Edits to a minibinder against a bacterial DUF2949 protein

The target, a bacterial DUF2949 domain-containing protein: MECCEDNPELIQFLLDELKVAPVAIEMAHRLCRQQRGLLPIILWRHGVLSLRQLEQTWDWLIDTPTDRSGDSCFTESSLV

The starting binder, 90 residues long: SKLERIFKKASSIIMRIGKKLSKKRKSFGYQAAMLGQLVKSYEEEMENGSSEEIEEVLIRTMKRMLKKYIEEIDDEELKEEARKILKELQ

The target's site includes nonpolar side chains around Trp44 and Trp58, with acidic Glu55, Asp59 and Asp63 alongside. The binder meets it mainly through its second and third helices. All structures and binding effects here are computed, not measured. Each variant is compared with the template, the best design so far, and every edit is in the binder.

Met15 touches target Leu79, while Lys40 has no lasting contact. Do Met15→Leu and Lys40→Ser loosen the binder's hold? No, the predicted hold is about the same, and the template stays. Neither new residue keeps a steady contact, suggesting that the one with Leu79 matters little here.

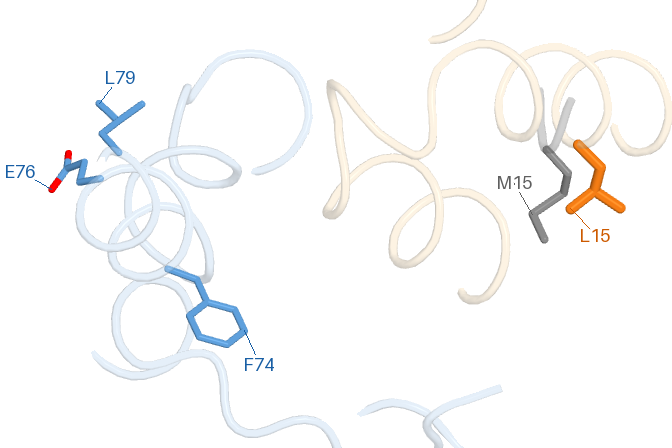
Met15→Leu near target Phe74, Glu76 and Leu79, with the old side chain gray, the new one orange and target residues blue. Dashes in these pictures mark polar contacts in a single prediction; the text follows the consensus of the predictions, so the two can differ.

Glu53 grazes target Leu51, and Thr61 rests against target Trp58. Will the target be bound less tightly after Glu53→Arg and Thr61→Glu? Yes, much less tightly in the prediction. Arg53 remains marginal. Glu61 still meets Trp58 but brings negative charge close to target Asp59, a likely source of repulsion.

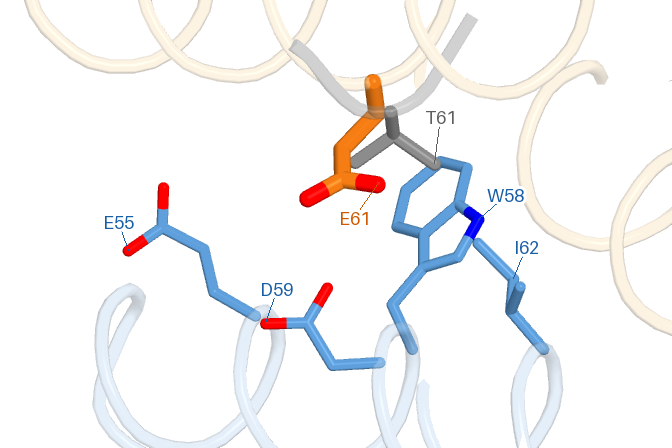
Thr61→Glu with target Glu55, Trp58, Asp59 and Ile62.

Binder Leu38 touches target Trp44 and Trp58, and Arg60 forms a salt bridge with target Glu55. Do Leu38→Ser and Arg60→Tyr help, hurt or leave binding alone? They are predicted to hurt. Small, polar Ser38 loses Trp44, and uncharged Tyr60 cannot keep the bridge. Either loss could be responsible.

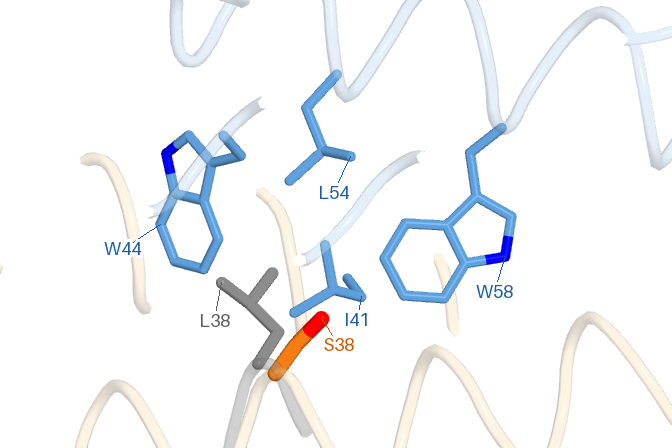
Leu38→Ser with target Ile41, Trp44, Leu54 and Trp58.

Met34 nestles among target Leu38, Pro40, Ile41, Trp58 and Leu61, while Lys40 makes no steady contact. Would you expect Met34→Arg and Lys40→Tyr to help engagement? No, they are expected to hinder it. The binder shifts, Arg34 retains only target Leu38, and Tyr40 finds no partner. This nonpolar pocket probably accommodates a charge poorly.

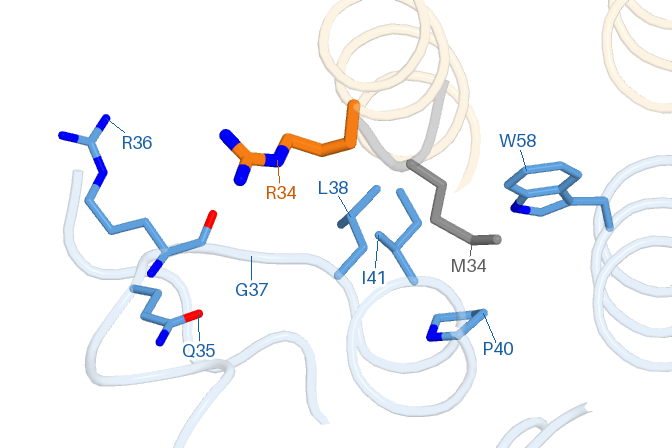
Met34→Arg with target Leu38, Pro40, Ile41 and Trp58.

Tyr30 touches target Leu10, Leu38, Pro40, Leu61 and Cys73 and hydrogen-bonds to the backbone of target Leu39. Val57 meets target Leu51 and Glu55. Do Tyr30→Met and Val57→Tyr hurt binding? Yes, predicted binding suffers greatly. Tyr57 adds target Trp58, but Met30 keeps only Leu61, so losing the broad ring and its hydroxyl is the likelier cause.

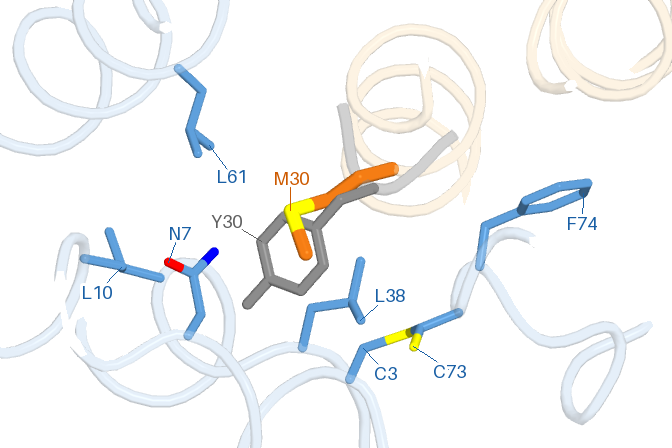
Tyr30→Met with target Leu10, Leu38, Leu61 and Cys73.

Met34 occupies the nonpolar pocket, and Lys68 touches target Ile62 and hydrogen-bonds to its backbone. Say whether Met34→Trp and Lys68→Tyr hurt or help. They hurt badly in the model. Trp34 reaches target Leu54 but loses Leu61, and Tyr68 only skims Ile62. An oversized ring in the pocket, the missing hydrogen bond or both may explain it.

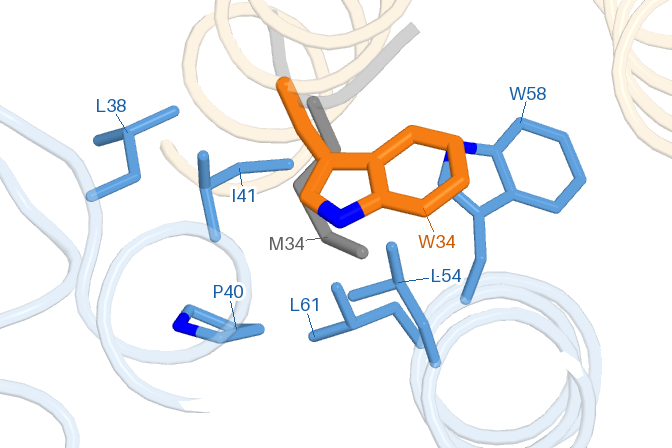
Met34→Trp with target Pro40, Ile41, Leu54, Trp58 and Leu61.

Gly29 brushes target Phe74, and Arg64 touches target Ile62 while bridging to Asp59 and Asp63. Do Gly29→Ala and Arg64→Lys reduce the hold? No, the predicted hold is firmer, and this variant becomes the template. Lys64 keeps Ile62 and pairs with target Glu55 and Asp59, while Ala29 grazes target Leu79. Alanine may steady the helix better than glycine, or lysine may suit the acidic patch better.

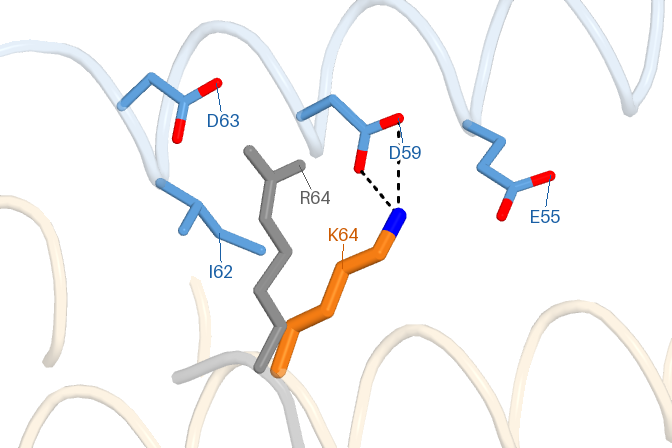
Arg64→Lys with target Glu55, Asp59, Ile62 and Asp63.

Arg25 lightly contacts target Asp67, and binder Leu38 lies against target Trp44 and Trp58. Is the target bound less tightly after Arg25→Gln and Leu38→Ile? Yes, modelled binding is weaker. Gln25 meets target Thr66, and Ile38 keeps both tryptophans, so the contacts do not explain the decline.

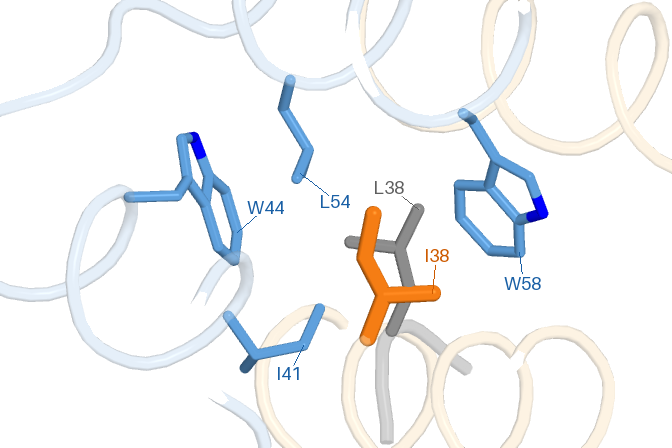
Leu38→Ile with target Ile41, Trp44, Leu54 and Trp58.

Tyr30 now touches target Leu10, Leu38, Pro40, Leu61 and Phe74, while Gln31 meets target Trp58, Leu61 and Ile62. How do Tyr30→Leu and Gln31→Tyr rate: helpful, harmful or neutral? Very harmful, by prediction. Leu30 holds only target Leu38. Tyr31 hydrogen-bonds to the Leu61 backbone but loses Trp58. As with methionine, a nonaromatic side chain at 30 seems to cover too little surface.

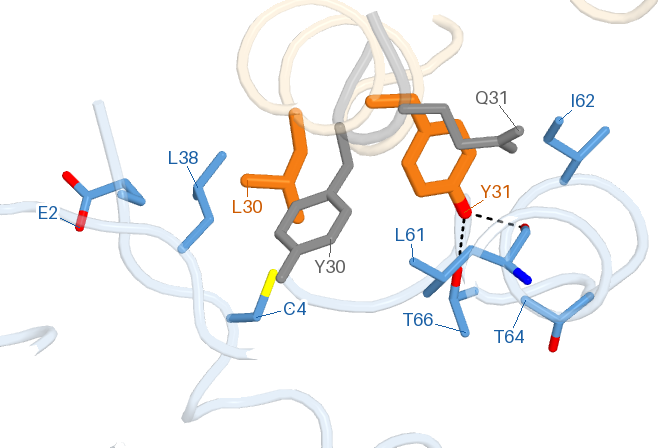
Tyr30→Leu and Gln31→Tyr with target Leu38, Leu61 and Ile62.

Ala29 skims target Leu79, and Gln31 sits against target Trp58, Leu61 and Ile62. Would you expect Ala29→Tyr and Gln31→Arg to help engagement? No, computed engagement worsens. Tyr29 reaches target Phe74, and Arg31 hydrogen-bonds to Trp58 and Leu61 but loses Ile62. The added bulk may fit poorly, though the contacts give no clear cause.

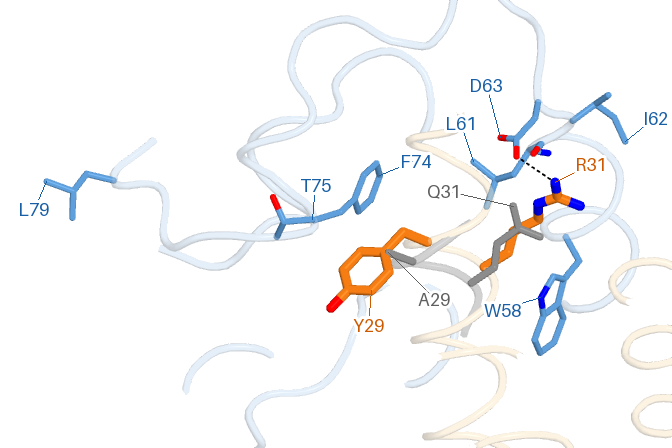
Gln31→Arg and Ala29→Tyr with target Trp58, Leu61, Ile62 and Phe74.

Met34 still lies in the pocket beside target Trp58, and Glu53 touches target Leu51. Do Met34→Phe and Glu53→Lys hurt binding? No, they are predicted to help, and both enter the template. Phe34 trades target Leu38 for Leu54 while keeping Pro40, Ile41, Trp58 and Leu61. Its ring plausibly fills the pocket without tryptophan's bulk. Lys53 hardly reaches Leu51, but its charge could also help near an acidic surface.

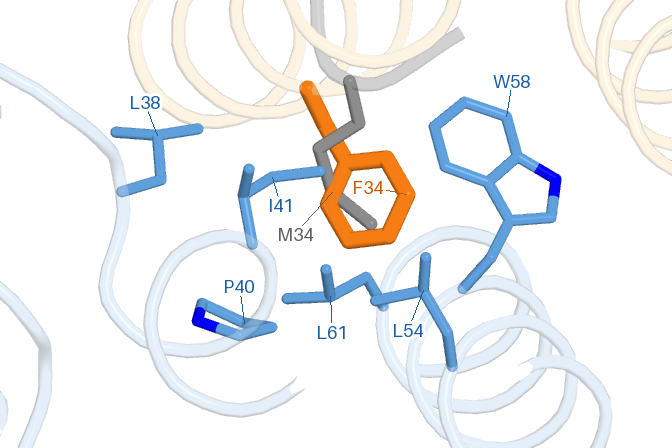
Met34→Phe with target Pro40, Ile41, Leu54, Trp58 and Leu61.

Lys26 lies near the like charge of target Arg68, and Leu35 touches target Trp58. Say whether Lys26→Pro and Leu35→Met hurt or help. They hurt predicted binding severely. Pro26 removes the like charge and meets target Asp67, while Met35 keeps Trp58. Proline cannot donate a backbone hydrogen bond and may distort the second helix.

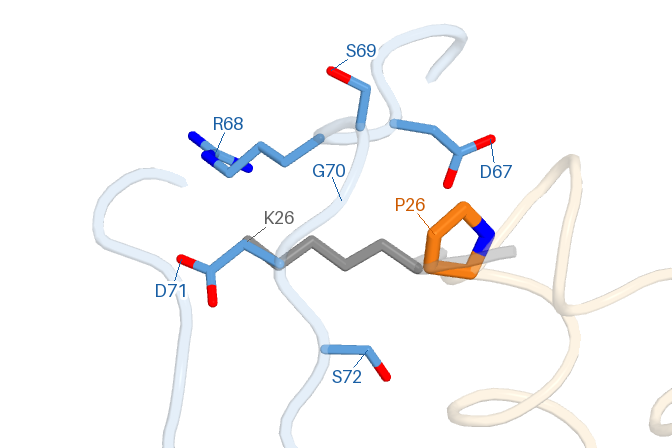
Lys26→Pro with target Asp67, Arg68, Gly70 and Asp71.

In the template, Lys26 remains near target Arg68, and Phe34 reaches target Leu54 in the pocket. Do Lys26→Pro and Phe34→Met loosen the hold? Yes, the modelled hold is far weaker. Pro26 touches target Asp67, Gly70 and Asp71, while Met34 regains target Leu38 and loses Leu54. Proline is common to this variant and the previous one, making it a suspect, though losing the ring may contribute.

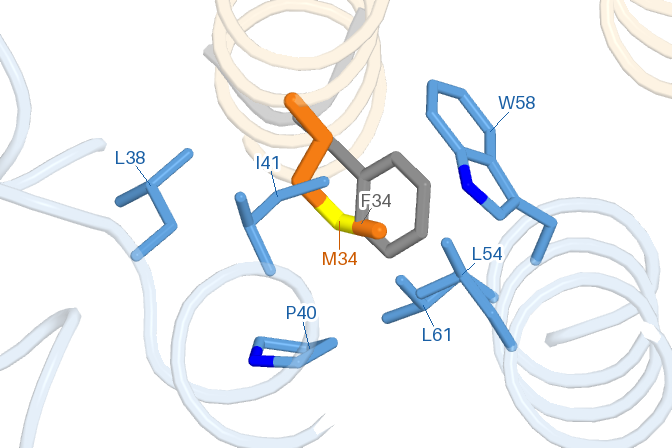
Phe34→Met with target Leu38, Pro40, Ile41, Leu54, Trp58 and Leu61.

Gly36 grazes target Ser78 and Leu79, and Met65 rests on target Trp58 and Ile62. Will binding be less tight after Gly36→Asn and Met65→Arg? Yes, it is predicted to be much less tight. The binder shifts, Asn36 has no lasting contact, and Lys64 loses its bridge to target Asp63. Arg65 keeps methionine's partners, but its charge probably suits them poorly.

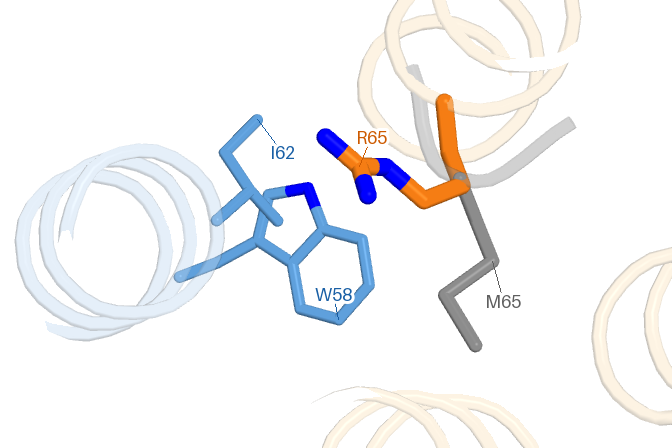
Met65→Arg with target Trp58 and Ile62.

Phe34 fills the pocket, while Glu44 has no steady target contact. Are Phe34→Met and Glu44→Pro helpful, harmful or neutral? Strongly harmful, in the prediction. Met34 again loses target Leu54, Pro44 makes no lasting contact, and the binder moves. Proline may disrupt the second helix, but its effect cannot be separated from the pocket edit.

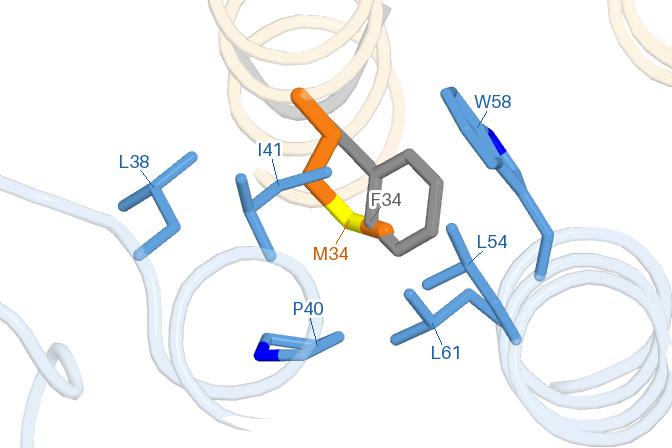
Phe34→Met with target Leu38, Pro40, Ile41, Leu54, Trp58 and Leu61.

Leu35 touches target Trp58, and Arg60 pairs with target Glu55. Would you expect Leu35→Met and Arg60→Lys to help engagement? No, they are expected to hinder it. Met35 keeps Trp58, and Lys60 bridges to both Glu55 and target Asp59, so the contacts leave the setback unexplained.

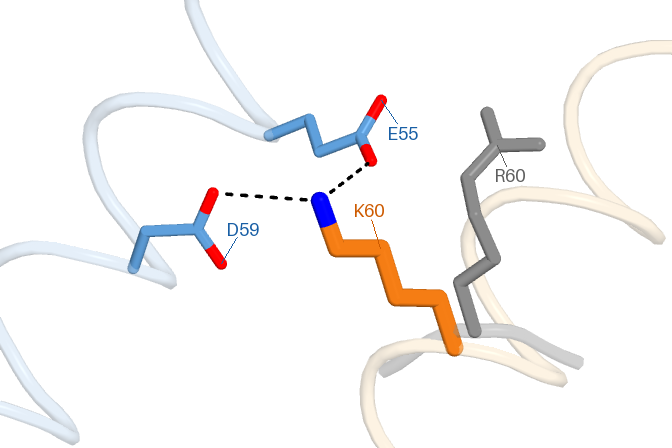
Arg60→Lys with target Glu55 and Asp59.

Met15 now touches target Phe74, Glu76 and Leu79, while Phe28 has no steady contact. Do Met15→Ile and Phe28→Leu hurt binding? Yes, computed binding falls sharply. Neither new residue holds the target. Because leucine at 15 was tolerated earlier, methionine's broader contact may matter more in this template, or Phe28 may support the binder's fold.

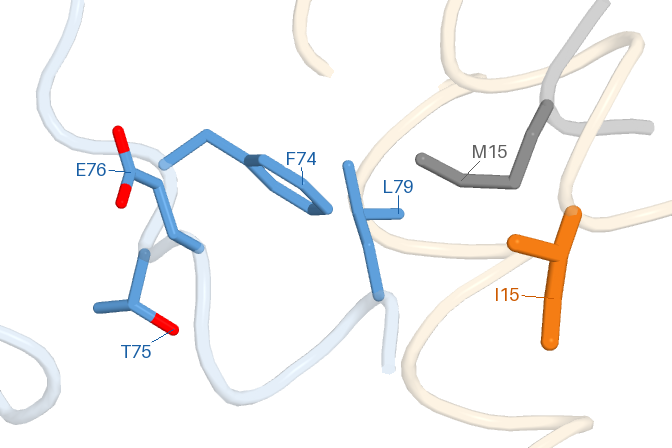
Met15→Ile with target Phe74, Thr75, Glu76 and Leu79.

The best design overall carries Gly29→Ala, Arg64→Lys, Met34→Phe and Glu53→Lys. It is predicted to bind better than the start, with a confidently modelled interface: SKLERIFKKASSIIMRIGKKLSKKRKSFAYQAAFLGQLVKSYEEEMENGSSEKIEEVLIRTMKKMLKKYIEEIDDEELKEEARKILKELQ

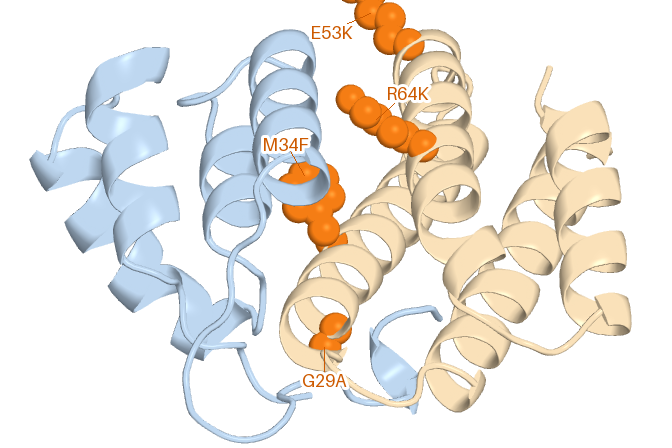
The final complex, with the target pale blue, the binder pale orange and side chains that differ from the start as orange spheres.

The predictions favor a nonpolar center with positive charge along one edge, although paired edits leave individual credit uncertain. On the binder, they favor phenylalanine at 34 for the pocket beside target Trp58, tyrosine at 30 for broad coverage, and glutamine at 31 by target Leu61 and Ile62. Leu35, Leu38 and Met65 supply nonpolar contact with target Trp58 and Trp44, while Met15 and small Ala29 meet target Phe74. Arg60 and Lys64 complement the target's acidic patch, and Lys68 hydrogen-bonds to the backbone of target Ile62.

The predictions argue against negative charge at binder position 61, arginine at 34 or 65, tryptophan at 34, a nonaromatic residue at 30, and proline in the second helix. They also counsel caution with conservative swaps, which can keep their contacts and still accompany weaker predicted binding.